Designing a minibinder for a Streptomyces acyl carrier protein

The surface that the binder covers is mostly helical, with exposed leucines and serines set among acidic side chains, an arginine and a glutamine. It belongs to an acyl carrier protein from Streptomyces, and the binder is a 92-residue miniprotein.

Target sequence: MELAVDSEELRTIVAESLELEPEEVGDGDHFAEDLGMDSLMVLEISSRLEQRYSISVKDESIGSVENLTELRGLVESLLAGESAA

Starting binder: SPSRSFSAEELLRMAEQIRGMSLEDLRRFVRSEENRQMIKYAPYVMFPGRPADRELEMLLNGSLEEQQTAYGVLKKMANLMTPEPVRRLLAQ

Backbone model:
């Protein structure tokens, strides 16, 4: 599968939603425990991803994603599903 | 803090209205101070968190992209505001 998502674009989306600088969002940092993600931030990340990638993101999907690496996997999976359809 | 307490019925009516609104309808809706207060403090009713100040600022004064993001957030919030969760939380 060659559907690669730009990790830096995702880092920027997460950082903006969490009101952090991109340099503060490490690939393995836990969104809730390390970075302070709350419920509104989950909804904001979902909304930004839907706009940027033209995908549909269930809020509970973002809520179960623990870090940037997992988020990239989720977005790539959703884009692959869009492509297959 | 809000200027007054809001009942479950008021919050549920607001959520139903928001679910039917376009971006421009929602921007118009939040020009009322009372409507802004209900939206701003709805997260306290639904989830631990913060007032929706940033979302309201993006909706009113943001770029088109920011307005669309805030619109999506508020629609998602409204979709979570169904009768049982709202009434249960306000009964606490």

Every structure here is computed rather than measured, as is every gain, loss or lack of change in binding. Each round mutates the parent sequence, the best binder so far.

Problem: Binder Arg54 forms salt bridges with target Glu19 and Glu44 and hydrogen bonds to the backbone of Glu16 and Ser17. Binder Val73 rests on target Leu43 and Glu44. What does p.Arg54Lys/p.Val73Leu do?

Solution: Predicted binding is greatly reduced, and no reliable complex emerges. Lysine keeps the charge but may not bridge as many partners, and leucine may crowd the interface.

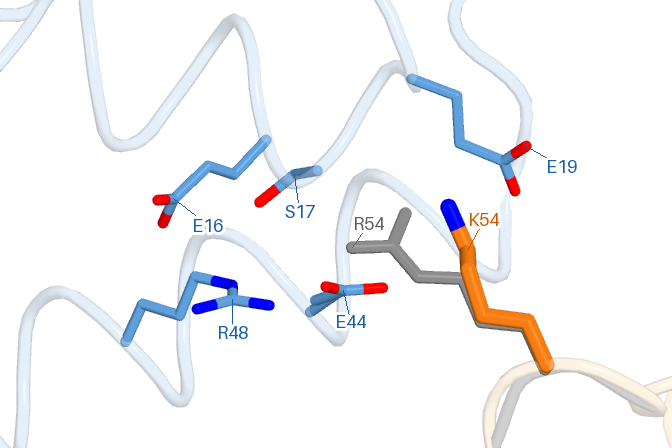
Binder p.Arg54Lys, overlaid on the parent pose near target Glu16, Glu19 and Glu44, with the old side chain gray, the new one orange and target residues blue. Each close-up shows one of several predicted models, with close polar atoms joined by dashes; a bond that most other predictions lack is treated as absent in the text.

Problem: Binder Arg50 pairs with target Asp38 and touches Leu40. Binder Lys76 lies along target Leu43, Ser46 and Ser47 and pairs with Glu50. How does p.Arg50Asn/p.Lys76Phe fare?

Solution: Predicted affinity decreases sharply. The placement is uncertain, but neither replacement can form a salt bridge, a likely cost on this acidic surface.

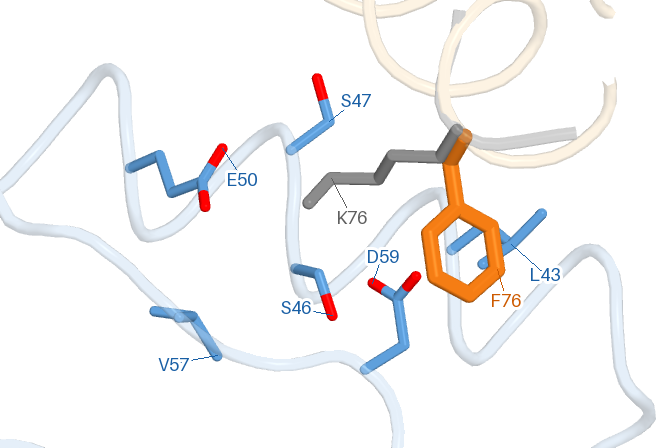
Binder p.Lys76Phe, overlaid on the parent pose near target Leu43 and Glu50.

Problem: Binder Glu65 grazes target Gln51. Binder Thr69 contacts target Glu44 and Arg48 and hydrogen bonds to Gln51 and, through backbone, Ser47. What follows from p.Glu65Lys/p.Thr69Val?

Solution: Predicted binding is essentially unchanged, and the parent stays. Lys65 makes no lasting contact, while Val69 keeps the backbone bond and touches target Arg48. The threonine hydroxyl seems dispensable.

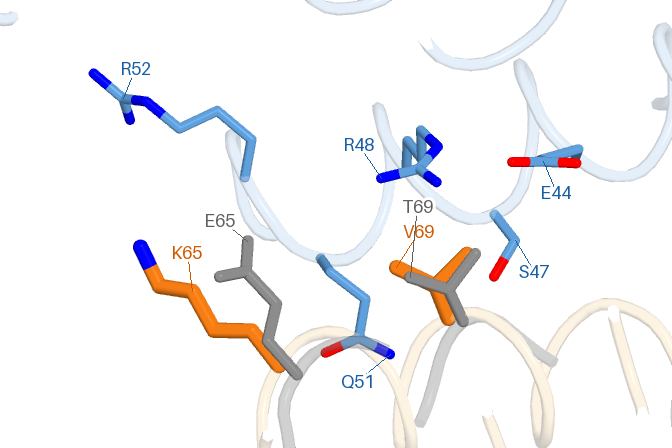
Binder p.Glu65Lys/p.Thr69Val with target Ser47, Arg48 and Gln51.

Problem: Binder Thr69 still sits against target Glu44, Ser47, Arg48 and Gln51, and binder Gly72 barely reaches Ser47. What about p.Thr69Ile/p.Gly72Ser?

Solution: Predicted affinity increases, and both mutations enter the parent sequence. Ile69 lies against target Ser47, Arg48 and Gln51, and Ser72 hydrogen bonds to Ser47. Fuller packing, the new bond or both may be responsible.

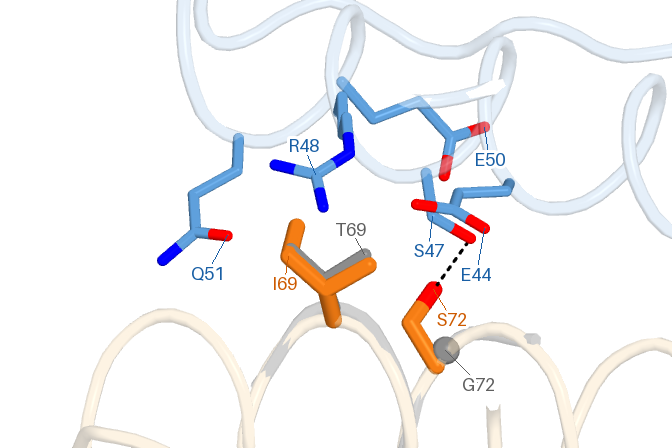
Binder p.Thr69Ile/p.Gly72Ser with target Ser47, Arg48 and Gln51.

Problem: Binder Pro51 skims target Leu40, while binder Arg54 engages target Glu16, Glu19 and Glu44 close to the like-charged Arg48. How does p.Pro51Trp/p.Arg54Ala compare?

Solution: Predicted binding is reduced. Trp51 gains little contact, and Ala54 only brushes target Glu19. Losing the salt bridges probably outweighs any relief from repulsion, even though binder Arg50 now leans on target Asp38.

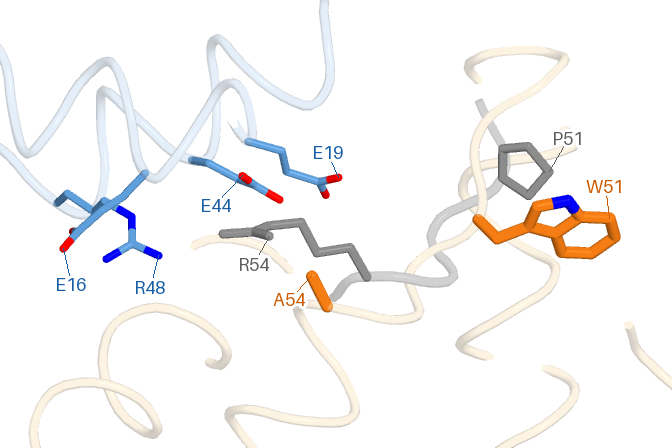
Binder p.Pro51Trp/p.Arg54Ala with target Glu16, Glu19 and Glu44.

Problem: Binder Ala52 lightly touches target Leu40, and binder Ile69 covers target Ser47, Arg48 and Gln51. What comes of p.Ala52Lys/p.Ile69Glu?

Solution: There is a large decrease in predicted affinity, with no dependable pose. Glutamate might pair with target Arg48, but it puts charge near target Glu44, at a spot that has accommodated uncharged, branched residues. Lys52 may also contribute.

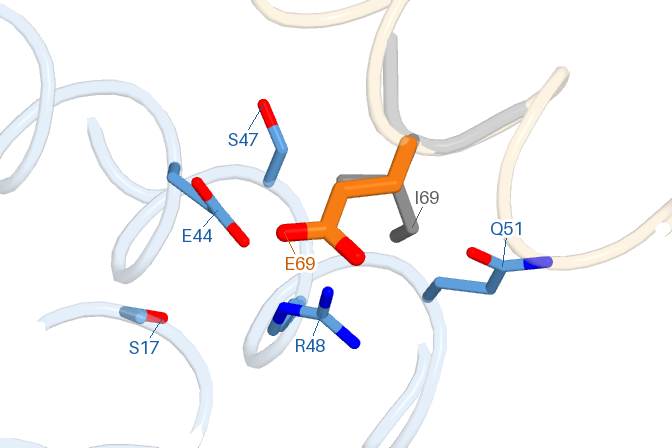
Binder p.Ile69Glu, overlaid on the parent pose near target Glu44 and Arg48.

Problem: Binder Arg50 makes its salt bridge to target Asp38, and binder Gln68 grazes target Gln51. What is the effect of p.Arg50Phe/p.Gln68Lys?

Solution: Predicted binding is much reduced. Phe50 settles against target Leu40, while Lys68 remains marginal. Nonpolar contact apparently does not replace the charge pair.

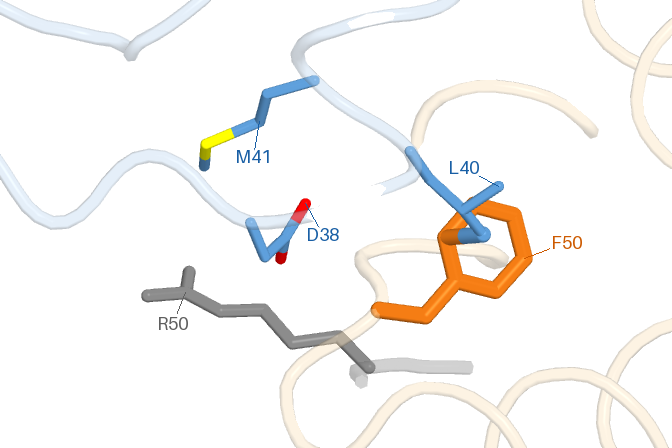
Binder p.Arg50Phe with target Asp38, Leu40 and Met41.

Problem: Binder Phe47 touches target Ser39, and binder Glu55 lies on target Leu40 near Glu44. Binder Lys76 spans target Leu43, Ser46, Ser47 and Glu50. Where does p.Phe47Gln/p.Glu55Val/p.Lys76Gln lead?

Solution: Predicted affinity decreases steeply. Val55 keeps contact with target Leu40, which binder Val73 also reaches, but Gln47 has no steady partner and Gln76 retains only target Leu43. The lost packing and salt bridge likely outweigh removing an acid-acid repulsion.

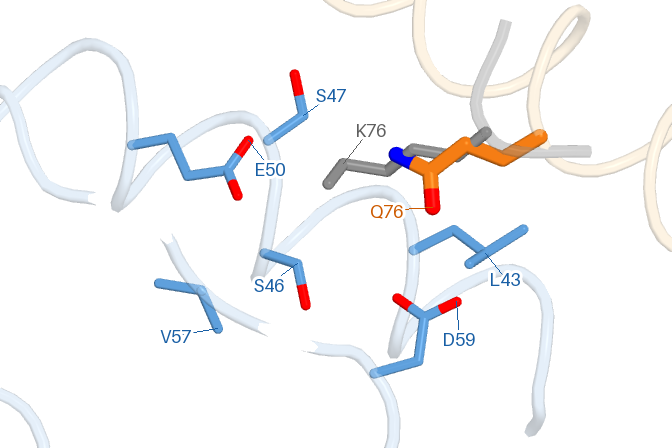
Binder p.Lys76Gln with target Leu43, Ser46, Ser47 and Glu50.

Problem: Binder Glu65 hardly meets target Gln51, whereas binder Val73 fits against target Leu43 and Glu44. What happens with p.Glu65Ser/p.Val73His?

Solution: Predicted binding is strongly reduced, and the complex is unresolved. Position 65 has already changed without evident cost, so suspicion falls on the bulkier, more polar His73.

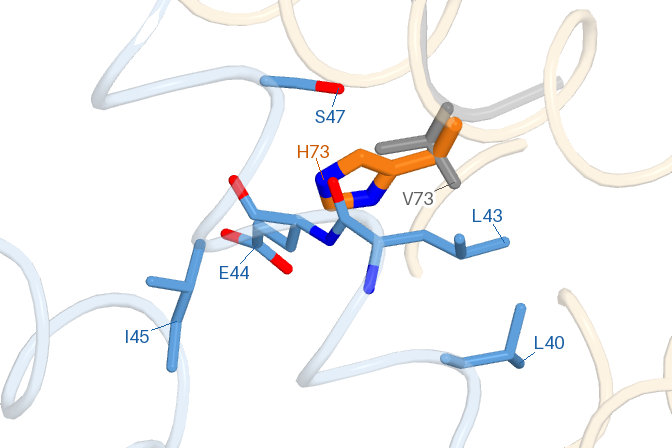
Binder p.Val73His, overlaid on the parent pose near target Leu43 and Glu44.

Problem: Binder Pro43 rests on target Leu40, and binder Phe47 on target Ser39. How does p.Pro43Asp/p.Phe47Gln perform?

Solution: Predicted affinity decreases by a wide margin. Gln47 still meets target Ser39 and binder Arg50 gains target Met41, but Asp43 scarcely reaches Leu40. A carboxylate is probably a poor cover for that leucine.

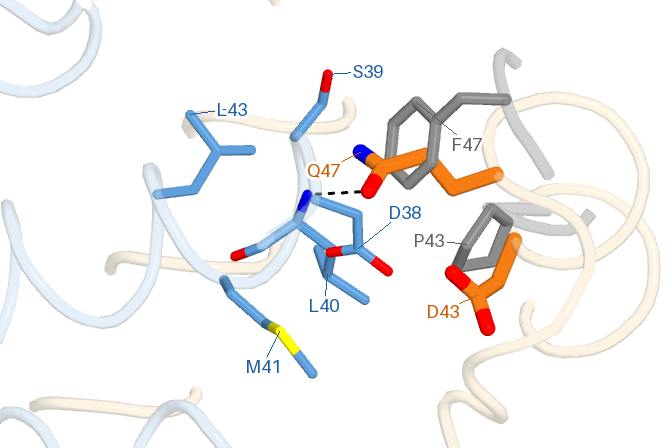
Binder p.Pro43Asp/p.Phe47Gln near target Ser39 and Leu40, with the old binder overlaid on the new pose.

Problem: Binder Pro43, Phe47 and Arg50 contact target Leu40, Ser39 and Asp38, respectively. What does p.Pro43Tyr/p.Phe47Ile/p.Arg50Leu bring?

Solution: Predicted binding is severely reduced, leaving no trustworthy arrangement. Leucine cannot pair with target Asp38, which is one plausible cause among the three changes.

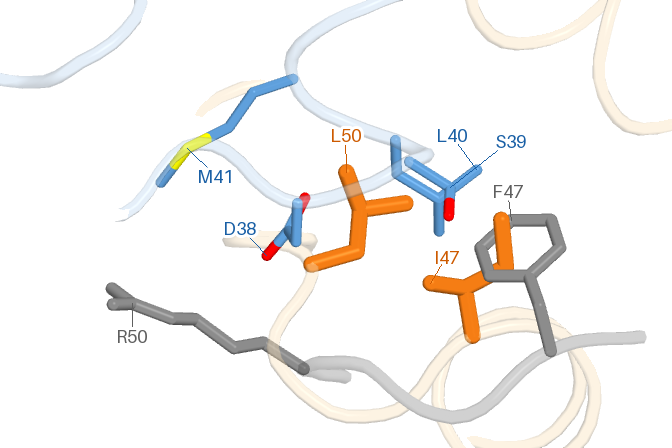
Binder p.Phe47Ile/p.Arg50Leu with target Asp38, Ser39 and Leu40.

Problem: Binder Glu55 touches target Leu40 beside Glu44, and binder Lys76 reaches across target Leu43, Ser46 and Ser47 to Glu50. What results from shortening both with p.Glu55Asp/p.Lys76Asn?

Solution: A large decrease in predicted affinity follows, and the binder has no clear position. Aspartate keeps the negative charge with less surface for packing, while asparagine presumably lacks both the reach and the charge for target Glu50.

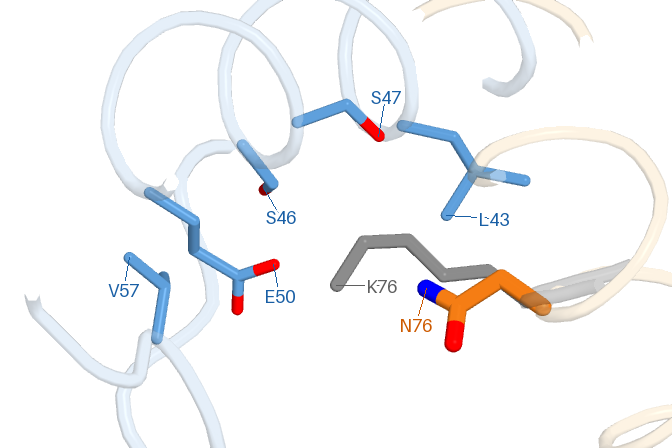
Binder p.Lys76Asn, overlaid on the parent pose near target Leu43 and Glu50.

Problem: Binder Pro43 contacts target Leu40, and binder Leu80 has no regular partner on the target. What does p.Pro43Phe/p.Leu80Arg change?

Solution: Predicted binding is improved, and this variant becomes the parent sequence. Phe43 lies on target Leu40, while Arg80 and binder Phe47 both reach target Leu43. Better burial of the two leucines is a likely reason, since arginine's long stem can also pack.

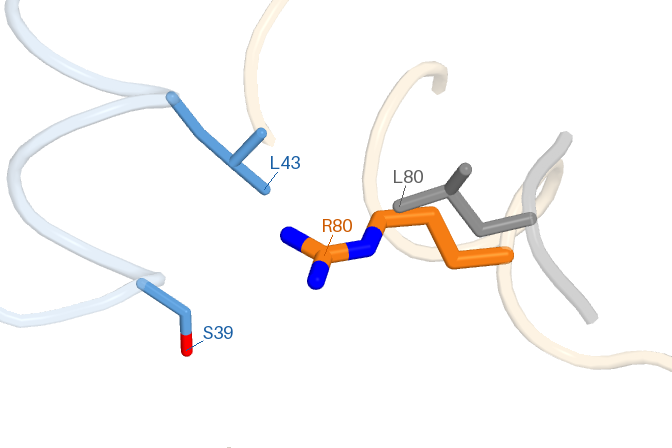
Binder p.Leu80Arg with target Ser39 and Leu43.

Problem: Binder Ser3 and Lys40 make no steady target contact, and binder Glu55 sits near the like-charged target Glu44. How does p.Ser3Arg/p.Lys40Arg/p.Glu55Tyr fare?

Solution: Predicted affinity increases, and all three mutations are carried forward. Tyr55 lies against target Leu40 and Glu44 and hydrogen bonds to the latter, though binder Val73 loses a backbone bond to target Ser47. Neither new arginine holds a contact, so trading repulsion for a hydrogen bond is the likeliest explanation.

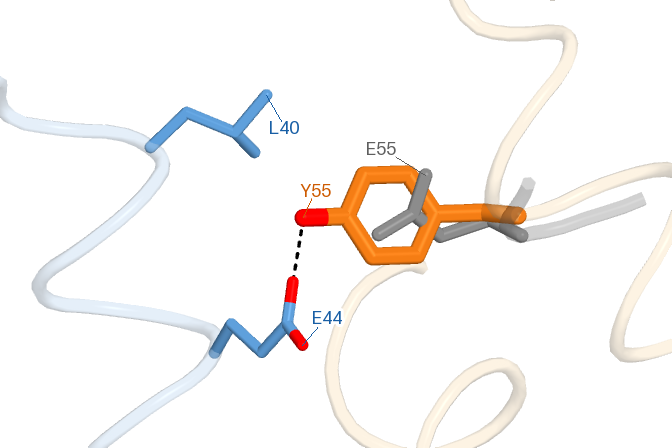
Binder p.Glu55Tyr with target Leu40 and Glu44.

Problem: Binder Arg54 bonds to target Glu44 and the Glu16 backbone. Binder Met58 and Met77 brush target Arg48 and Leu43, respectively. What follows from p.Arg54Gln/p.Met58Ala/p.Met77Asn?

Solution: Predicted binding is reduced. Gln54 barely reaches target Glu44, Ala58 loses contact, Asn77 stays marginal, and binder Tyr55 stops packing against Glu44. Gains elsewhere, including a bond from binder Lys76 to the target Val57 backbone, seem unable to offset the missing salt bridge.

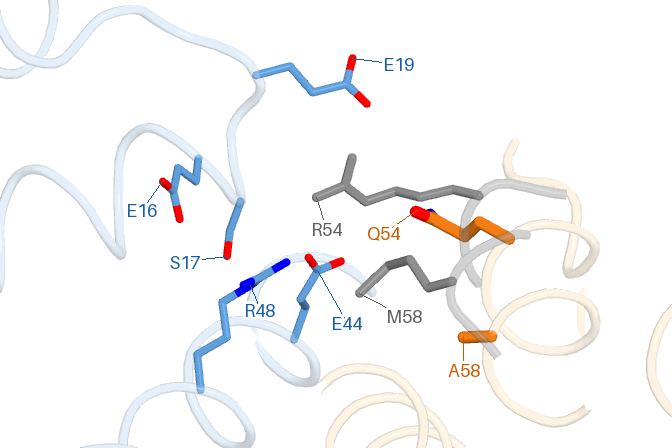
Binder p.Arg54Gln/p.Met58Ala with target Glu16, Glu44 and Arg48.

Problem: Binder Arg50 now pairs with target Glu19 and Asp38 and touches Leu40 and Met41. Binder Tyr55 covers target Leu40 and bonds to Glu44. What about p.Arg50Ser/p.Tyr55Phe?

Solution: Predicted affinity decreases drastically, and no convincing complex forms. The mutations remove the groups behind the salt bridges and the hydrogen bond, so the value of the tyrosine hydroxyl alone remains unknown.

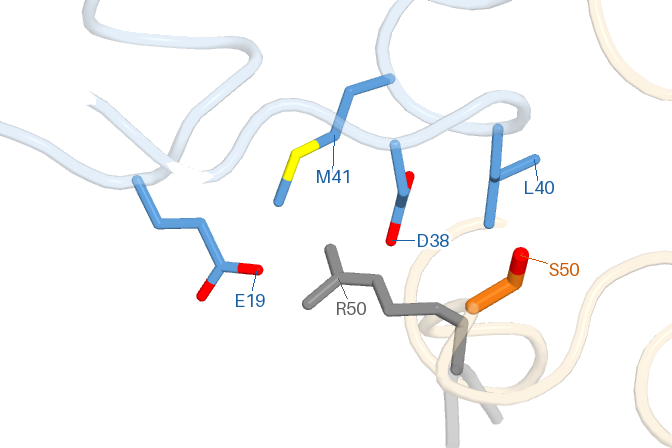
Binder p.Arg50Ser, overlaid on the parent pose near target Glu19 and Asp38.

Problem: Binder Phe47 lies across target Leu40 and Leu43, and binder Ser72 hydrogen bonds to target Ser47. What comes of enlarging both with p.Phe47Trp/p.Ser72Asn?

Solution: Predicted binding is heavily reduced. The pose is too doubtful to show why, though either larger side chain could disturb a close fit.

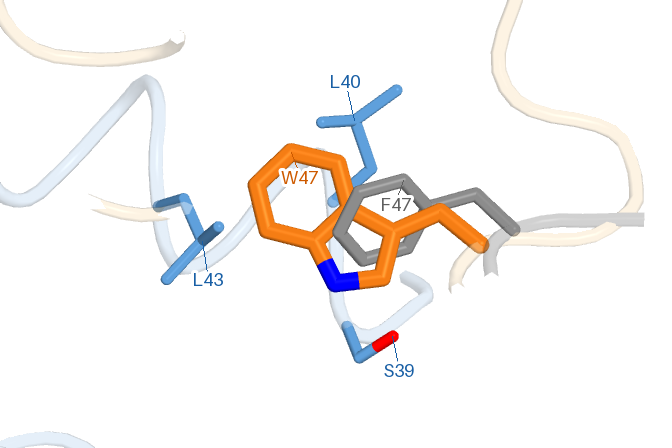
Binder p.Phe47Trp, overlaid on the parent pose near target Leu40 and Leu43.

Problem: Binder Ser72, Val73 and Arg80 contact target Ser47, Glu44 and Leu43, respectively. What does p.Ser72Thr/p.Val73Gly/p.Arg80Asn do?

Solution: Predicted affinity decreases greatly, without a credible pose. Glycine removes packing and may loosen the binder's helix, asparagine shortens the reach toward target Leu43, and threonine's methyl may crowd target Ser47.

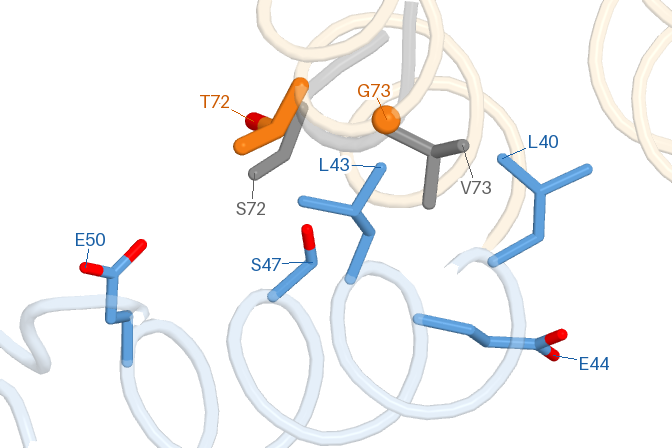
Binder p.Ser72Thr/p.Val73Gly, overlaid on the parent pose near target Glu44 and Ser47.

The best design comes from round 14 and carries p.Ser3Arg/p.Lys40Arg/p.Pro43Phe/p.Glu55Tyr/p.Thr69Ile/p.Gly72Ser/p.Leu80Arg. Its predicted binding is greatly improved over the start, and its interface is modelled with confidence.

Final binder: SPRRSFSAEELLRMAEQIRGMSLEDLRRFVRSEENRQMIRYAFYVMFPGRPADRYLEMLLNGSLEEQQIAYSVLKKMANRMTPEPVRRLLAQ

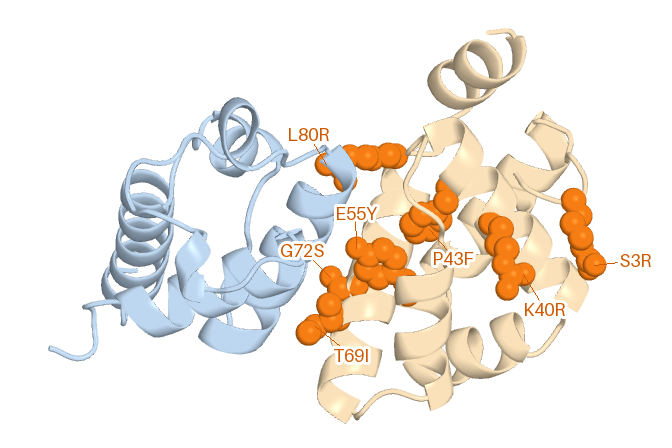
The final complex, with the target pale blue, the binder pale orange and side chains that differ from the start as orange spheres.

The predictions favor long, positive side chains facing the target's acids: binder Arg50 for Glu19 and Asp38, Arg54 for Glu44, and Lys76 for Glu50. They favor covering target Leu40 and Leu43 with binder Phe43, Phe47 and Arg80, with Tyr55 both packing and bonding to target Glu44. Along the same target helix, they prefer a compact Val73 against Glu44, a small hydrogen-bonding Ser72 at Ser47 and a branched, nonpolar Ile69 on Arg48.

Because mutations always come in groups, each single preference is an inference. On that basis, the predictions argue against removing the positive charges at binder positions 50, 54 and 76, placing acids at 43, 55 or 69, enlarging 47, enlarging 72 beyond serine, or making 73 much smaller or any larger than valine.